Side-chain choices in a minibinder against an ABM domain protein

The target is an ABM domain-containing protein from Alphaproteobacteria. Its binding site spans helices, neighbouring strands and a loop, and mixes exposed leucines with charged and polar side chains.

Target sequence: MSWKPVVRMAELEIDPGAIETYRALLAEEIEASVALEDGVLSLNAVSIRDNPNKIRILEVYANREAYEAHLQTPHFLKYKTETSGMVTALTLIDVDPIAMRSKP

The starting binder has 66 residues and two helices: MTKEEQKKLIIKEIVALIDAFIELLPIVDRRYANASEEERERAQKKMFRLYNKAFNKAFEKLLALQ

Here is the predicted structure of the unmutated complex.
């Protein structure tokens, strides 16, 4: 059996007037996703130090079914609904991992 | 069709929109390679607006079934 994770880089631009609210909502969504969904293996989000409205998220899902399940969870739906007016640009990139490690 | 079957179809639609958006980004970049940076940004933001409109329409259908 081959292992088929979905690994995706998201690059977002956020309305500067909404960035503090957006960061709180994103952090809430990430905490819920990792805690509640076995198929969400990793979600790591950062902002660019000199451009805090620019967000980068590395997303790792166990497989395509896990990704599809994530999109209909209550915590994702809340995040998407409440942030939809805050996002001014989006790029989504399928990426190949070179190495992905976390301490136990 | 059951509610759960309807949700699965809507999720497939959303994923297809996401996949199409990912595939279109490099095509737009290549088509505007010789344009100004401002012109390229306008094209990319227009593509995002169209994608976001389609995504939100599908997303509203999903919310209606929750």
């Amino acid at each position: 059996m081959s292992w088929k994770p979905v690994v995706r880089m998201a690059e977002l631009e956020i309305d500067p007037g909404a960035i503090e609210t957006y960061r709180a909502l994103l952090a809430e969504e990430i905490e819920a996703s990792v805690a509640l969904e076995d198929g969400v293996l990793s979600l790591n989000a950062v902002s660019i130090r000199d451009n805090p409205n620019k967000i980068r998220i590395l997303e790792v899902y166990a497989n395509r079914e896990a990704y599809e399940a994530h999109l209909q969870t209550p915590h994702f739906l809340k995040y998407k609904t409440e942030t939809s007016g805050m996002v001014t640009a989006l790029t989504l990139i399928d990426v190949d991992p070179i190495a992905m490690r976390s301490k136990p | 069709m059951t509610k759960e079957e309807q949700k699965k179809l809507i999720i497939k639609e959303i994923v297809a929109l996401i996949d199409a958006f990912i595939e279109l980004l490099p095509i737009v970049d290549r088509r505007y390679a010789n344009a100004s940076e401002e012109e390229r940004e306008r094209a990319q933001k227009k593509m995002f607006r169209l994608y976001n409109k389609a995504f939100n329409k599908a997303f509203e259908k999903l919310l209606a079934l929750q």

All structures here are computed, and every statement about binding rests on prediction, not measurement. Each round makes replacements in the reference, meaning the best binder so far, and they carry forward only if the variant becomes the new reference.

Round 1. Val15Arg is predicted to impair binding severely. Val15, on helix 1, lightly brushes target Arg64, Tyr67, Glu68 and Leu71. The variant has no reliable pose, perhaps because a long, positive side chain is awkward beside target Arg64.

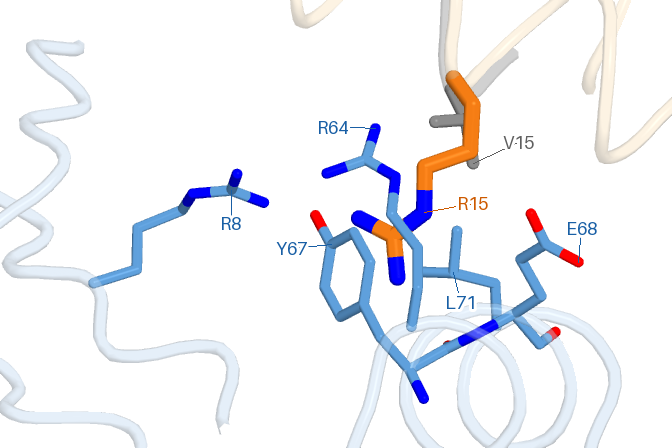
Val15Arg laid onto the reference pose near target Arg64, Tyr67, Glu68 and Leu71, with the old side chain gray, the new one orange and target residues blue. Each close-up shows one of several predicted models, with close polar atoms joined by dashes; a bond that most other predictions lack is treated as absent in the text.

Round 2. With Phe48Glu, the modelled interaction gets much weaker. The ring, on helix 2, lies across target Val87, Thr88, Ala89 and Leu90. A carboxylate probably suits this largely nonpolar patch poorly, and the binder's placement becomes uncertain.

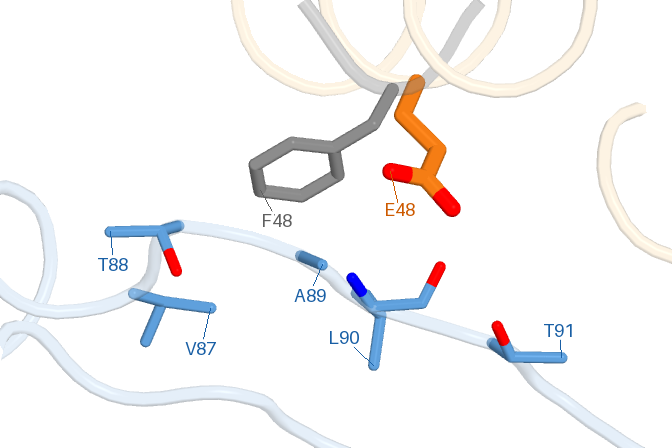
Phe48Glu beside target Val87, Thr88, Ala89 and Leu90.

Round 3. Ile18Asp + Ile22Trp + Phe59Tyr greatly reduces predicted binding. Both isoleucines sit by target Arg8 and Leu92, while Phe59 rests on target Leu77 and Lys80. Charge, bulk and a hydroxyl arrive together, and no dependable pose shows which matters.

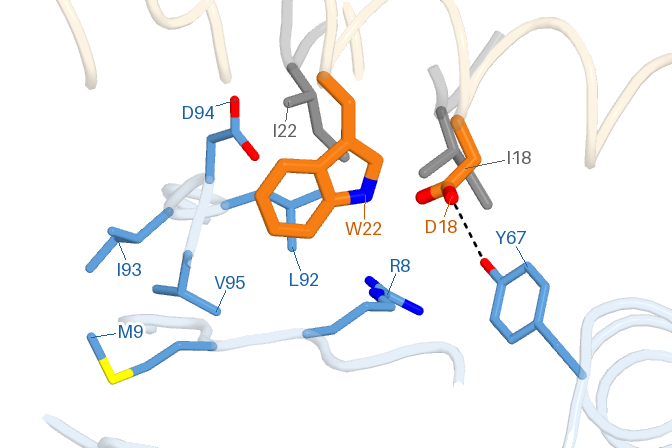
Ile22Trp and Ile18Asp near target Arg8, Tyr67, Leu92 and Asp94.

Round 4. Lys45Asn + Phe59Asp is predicted to bind far worse. Lys45 only grazes target Glu13, so removing the ring from target Leu77 and Lys80 seems the likelier cause, though the variant cannot be placed reliably.

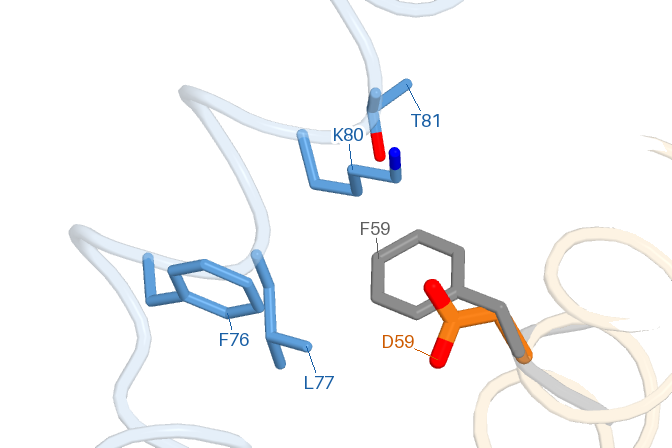
Phe59Asp laid onto the reference pose by target Phe76, Leu77 and Lys80.

Round 5. Ile11Leu + Phe59Ile is predicted to diminish binding. Ile11, on helix 1, fits against target Glu68, Leu71 and Gln72. Both positions stay hydrophobic, yet the pose becomes uncertain, suggesting that shape matters at one or both.

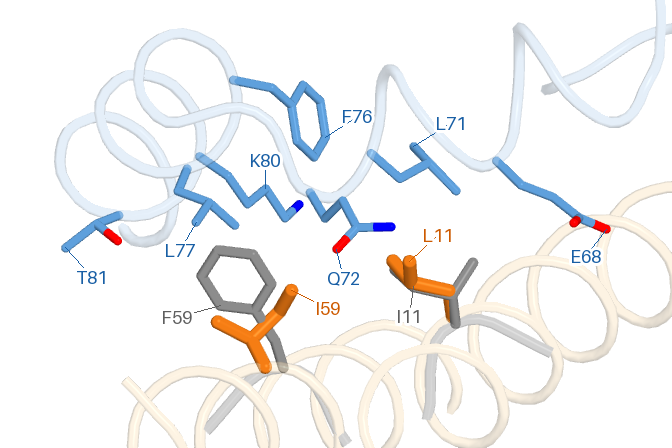
Phe59Ile and Ile11Leu laid onto the reference pose near target Glu68, Leu71, Gln72 and Leu77.

Round 6. Predicted binding is sharply reduced by Leu25Ile. Leu25, on helix 1, leans on target Thr91. Isoleucine branches closer to the backbone and may fit less easily, but no trustworthy pose confirms this.

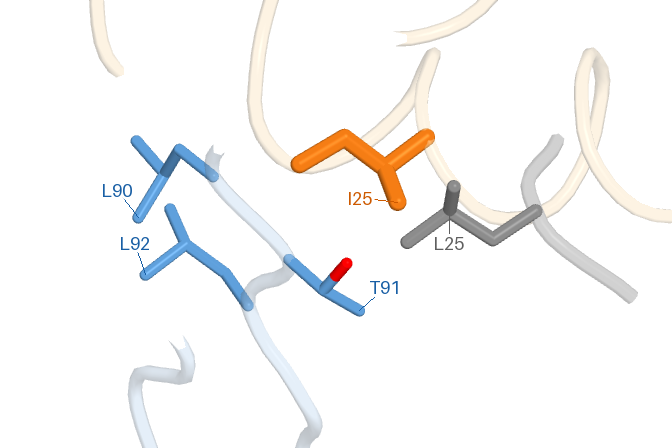
Leu25Ile beside target Leu90, Thr91 and Leu92.

Round 7. With Phe55Gln + Leu62Ser, the modelled interaction gets far weaker. These helix 2 residues originally meet target Lys80 and Gln72, respectively. Losing nonpolar surface may be responsible, but the variant has no clear pose and neither replacement is tested alone.

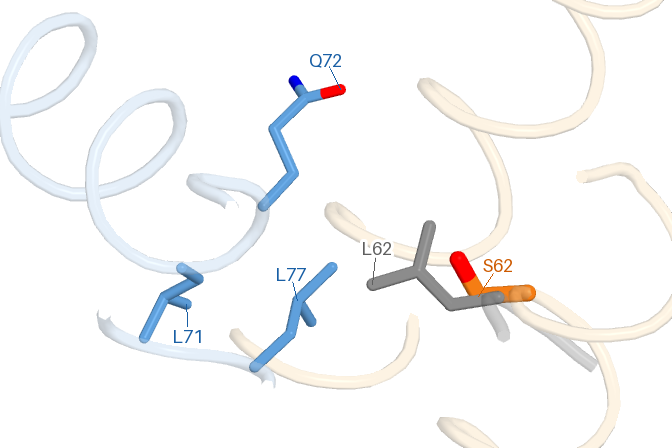
Leu62Ser laid onto the reference pose by target Leu71, Gln72 and Leu77.

Round 8. Leu25Gln is predicted to boost binding greatly. Glutamine keeps the contact with target Thr91 and adds a hydrogen bond to the backbone of target Leu92. Its amide plausibly anchors helix 1 to that strand, as leucine cannot. Nearby, binder Phe21 gains contact with target Leu92, and binder Ile22 with target Asp94. This variant becomes the reference.

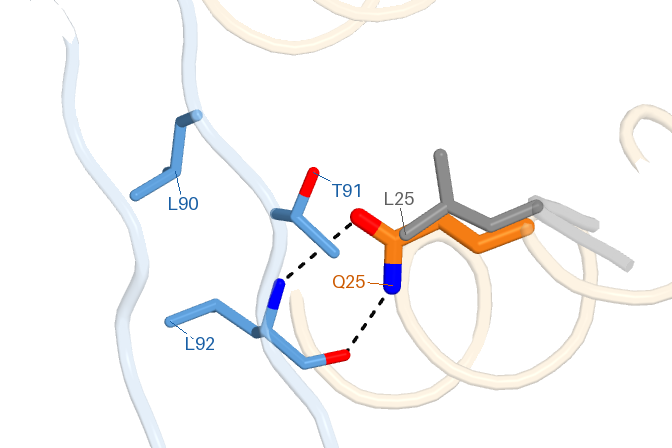
Leu25Gln beside target Leu90, Thr91 and Leu92.

Round 9. Gln25Met + Phe48Val is predicted to bind much worse. Methionine lacks the amide that bonds to target Leu92, and valine offers less surface to the target stretch from Val87 to Leu90. Either could explain why no convincing pose emerges.

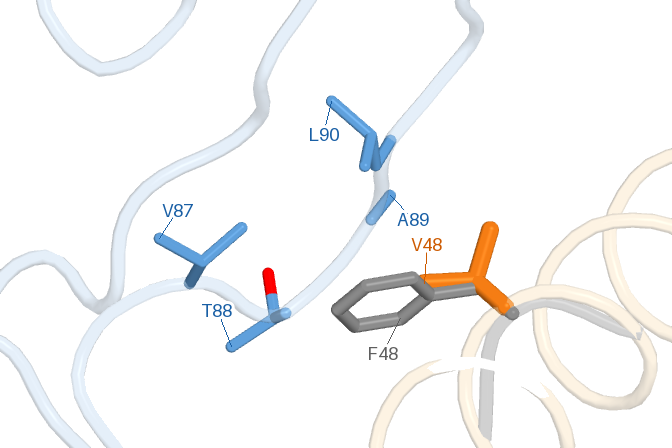
Phe48Val laid onto the reference pose along target Val87 to Leu90.

Round 10. Predicted binding is improved by Ile18Glu + Leu62Phe. Where Ile18 makes only glancing contacts, Glu18 forms a salt bridge with target Arg8 and lies against target Tyr67, hydrogen bonding to it. Phe62 keeps the leucine's current contact with target Leu77 and also reaches target Gln72. Either may contribute, and both enter the reference.

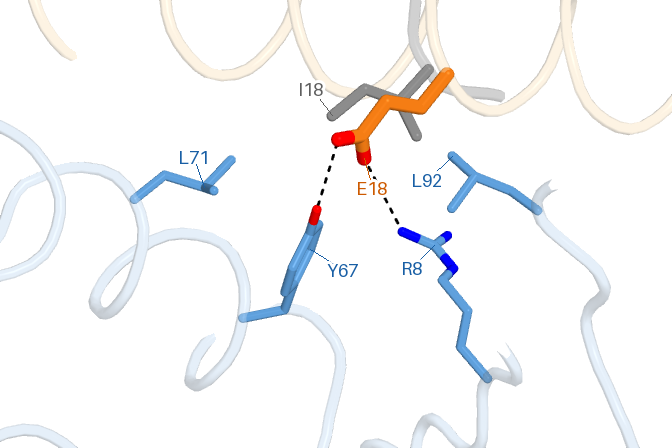
Ile18Glu among target Arg8, Tyr67, Leu71 and Leu92.

Round 11. Val15Ile + Phe59Tyr is predicted to impair binding. Ile15 extends the valine's contact with target Tyr67 to Glu68 and Leu71. Tyr59 retains target Leu77 and Lys80, adds target Phe76 and hydrogen bonds to the backbone of target Leu71. These added contacts do not explain the decline.

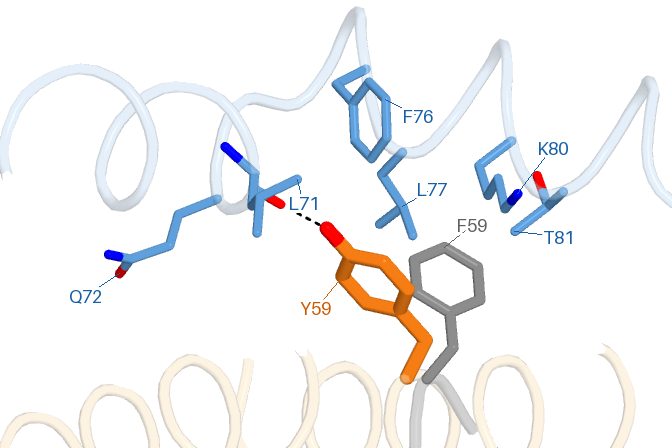
Phe59Tyr among target Leu71, Phe76, Leu77 and Lys80.

Round 12. With Met47Leu + Phe55Asn + Asn56Tyr, the modelled interaction gets stronger. Position 47 has no stable target contact before or after. Asn55 trades packing against target Lys80 for a hydrogen bond to it. Position 56, previously unengaged, now bonds to that lysine's backbone and rests against target Lys80 and Ser84. Binder Phe59 also gains target Leu71 and Phe76. A better fit around the lysine is a reasonable inference, and all three replacements join the reference.

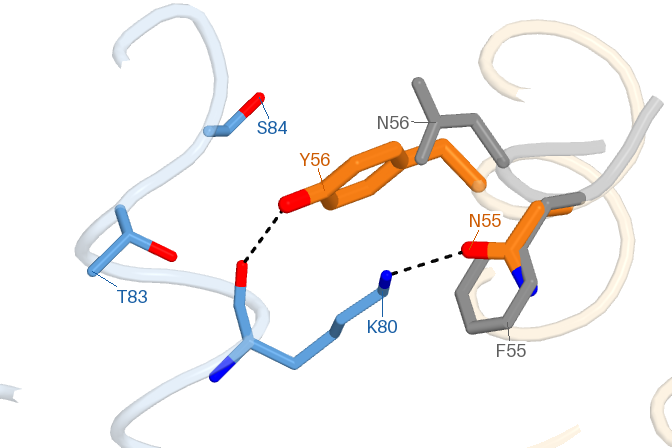
Asn56Tyr and Phe55Asn near target Lys80, Thr83 and Ser84.

Round 13. Glu18Asp + Asp19Glu leaves predicted binding about unchanged. The shorter Asp18 keeps the hydrogen bond to target Tyr67 but loses its packing and the salt bridge to target Arg8. Either acid at 19 pairs with target Arg64. The Arg8 bridge thus appears dispensable here, and the reference stays.

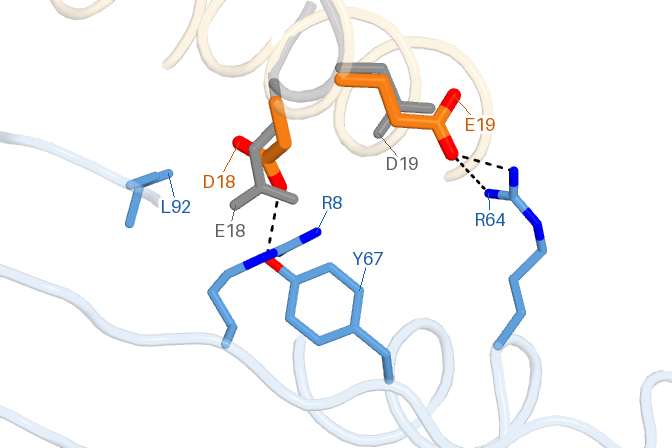
Glu18Asp and Asp19Glu near target Arg8, Arg64, Tyr67 and Leu92.

Round 14. Tyr56Asp is predicted to bind about equally well. A salt bridge to target Lys80 replaces the tyrosine's packing and backbone hydrogen bond, perhaps compensating for them. The reference keeps Tyr56.

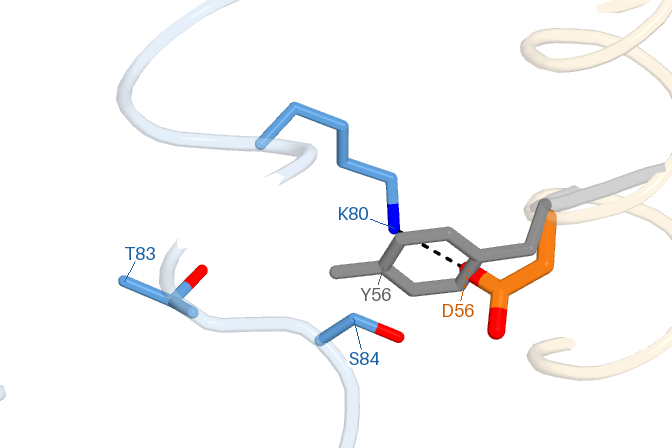
Tyr56Asp beside target Lys80, Thr83 and Ser84.

Round 15. Phe21Asp is predicted to diminish binding drastically. This helix 1 ring covers target Leu90 and Leu92. A small, charged side chain probably cannot shield those leucines, and the binder loses its well-defined pose.

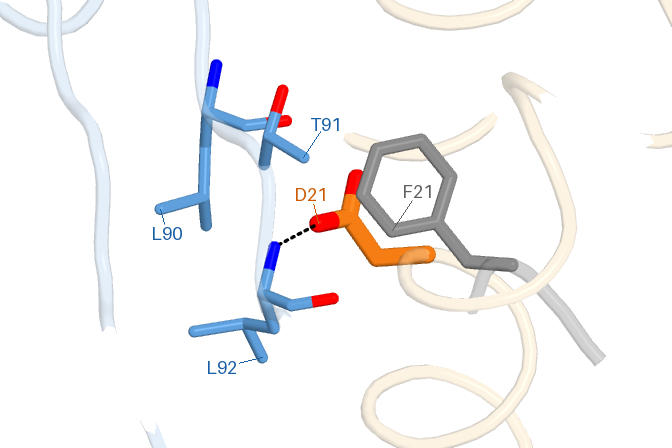
Phe21Asp beside target Leu90, Thr91 and Leu92.

Round 16. Predicted binding is essentially unchanged by Asn55Gln. The longer amide still hydrogen bonds to target Lys80 and adds packing there, while binder Phe59 loses target Leu71. Asn55 stays. Tolerance of glutamine casts suspicion on Leu62Ser in round 7, although the surrounding sequence differs.

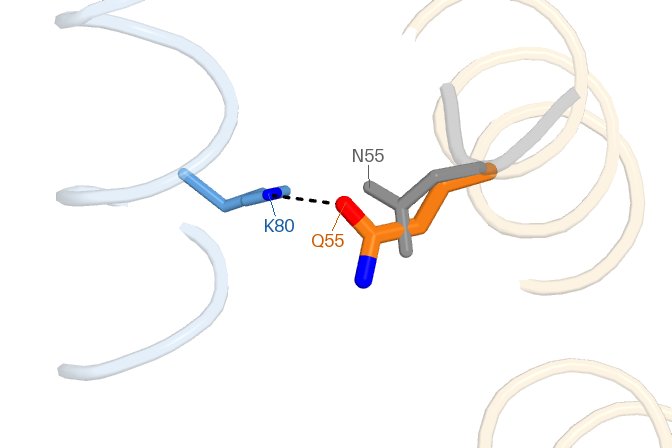
Asn55Gln beside target Lys80.

Round 17. With Val15Arg + Asp19Gln + Phe62Met, the modelled interaction gets weaker. Arg15 pairs with target Glu68, which binder Lys12 gives up, and sits near the like charge of target Arg64. Gln19 loses the salt bridge to that arginine, while Met62 keeps the ring's partners. The altered charge pairing is a plausible cause.

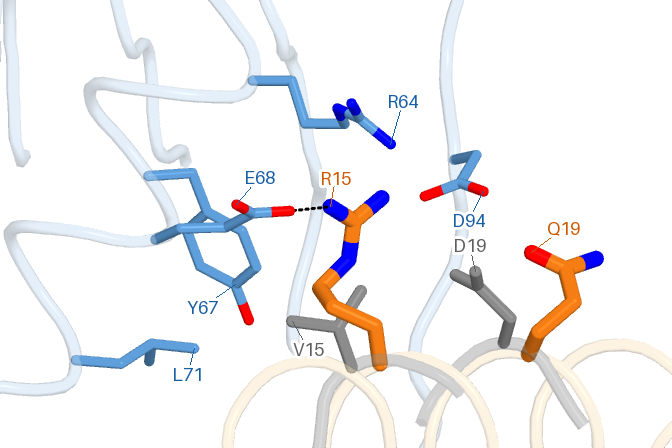
Val15Arg and Asp19Gln near target Arg64, Tyr67, Glu68 and Asp94.

Round 18. Phe21Tyr makes little difference to predicted binding. The ring stays on target Leu90 and gains a hydrogen bond to its backbone but loses target Leu92, apparently an even trade. Phe21 is retained.

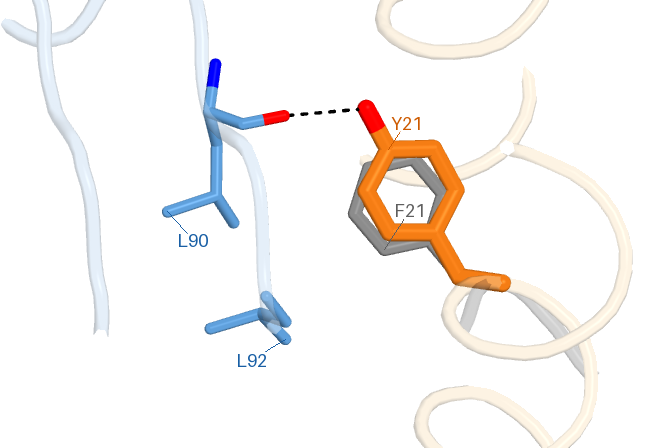
Phe21Tyr beside target Leu90 and Leu92.

Round 19. Glu18Arg + Gln25Arg is predicted to bind worse. Arg18 still bonds to target Tyr67, but loses the bridge to target Arg8 and approaches the positive target Lys80. Arg25 hydrogen bonds to target Thr91 instead of the Leu92 backbone. Either change could be responsible.

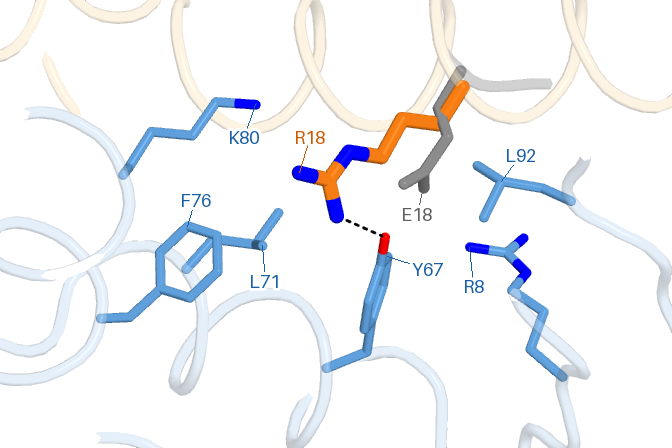
Glu18Arg among target Arg8, Tyr67, Lys80 and Leu92.

The best design overall comes from round 12 and is predicted to bind far better than the start. It carries Ile18Glu + Leu25Gln + Met47Leu + Phe55Asn + Asn56Tyr + Leu62Phe.

Final sequence: MTKEEQKKLIIKEIVALEDAFIELQPIVDRRYANASEEERERAQKKLFRLYNKANYKAFEKFLALQ

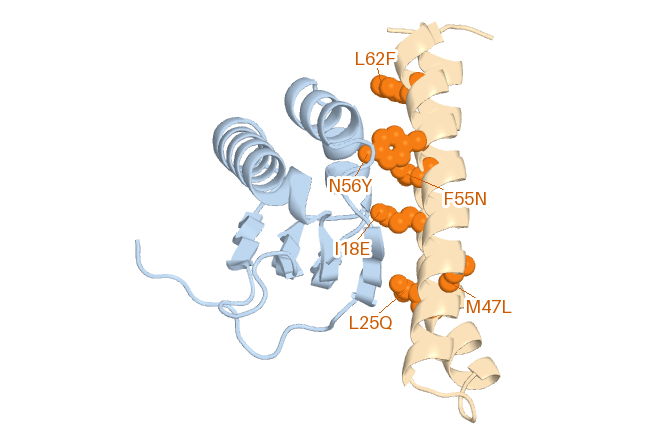
The final complex, with the target pale blue, the binder pale orange and side chains that differ from the start as orange spheres.

Against this target, the predictions favor aromatic rings over the nonpolar patches: Phe or Tyr at binder position 21 by target Leu90, Phe48 along target Val87 to Leu90, and Phe59 by target Leu77. A large nonpolar residue at 62 also fits, though the evidence at 59 and 62 comes only from combined replacements.

Around these rings, they favor matched polar partners. Gln25, bonding to the backbone of target Leu92, has the clearest support. Acids suit position 18, by target Arg8 and Tyr67, and position 19, by target Arg64. An amide at 55 and Tyr or Asp at 56 engage target Lys80, and valine remains the preferred choice at 15.

The predictions argue against acids at 21 or 48, arginine at 15 and isoleucine at 25, and less directly against arginine at 18 or 25 and replacing Phe59.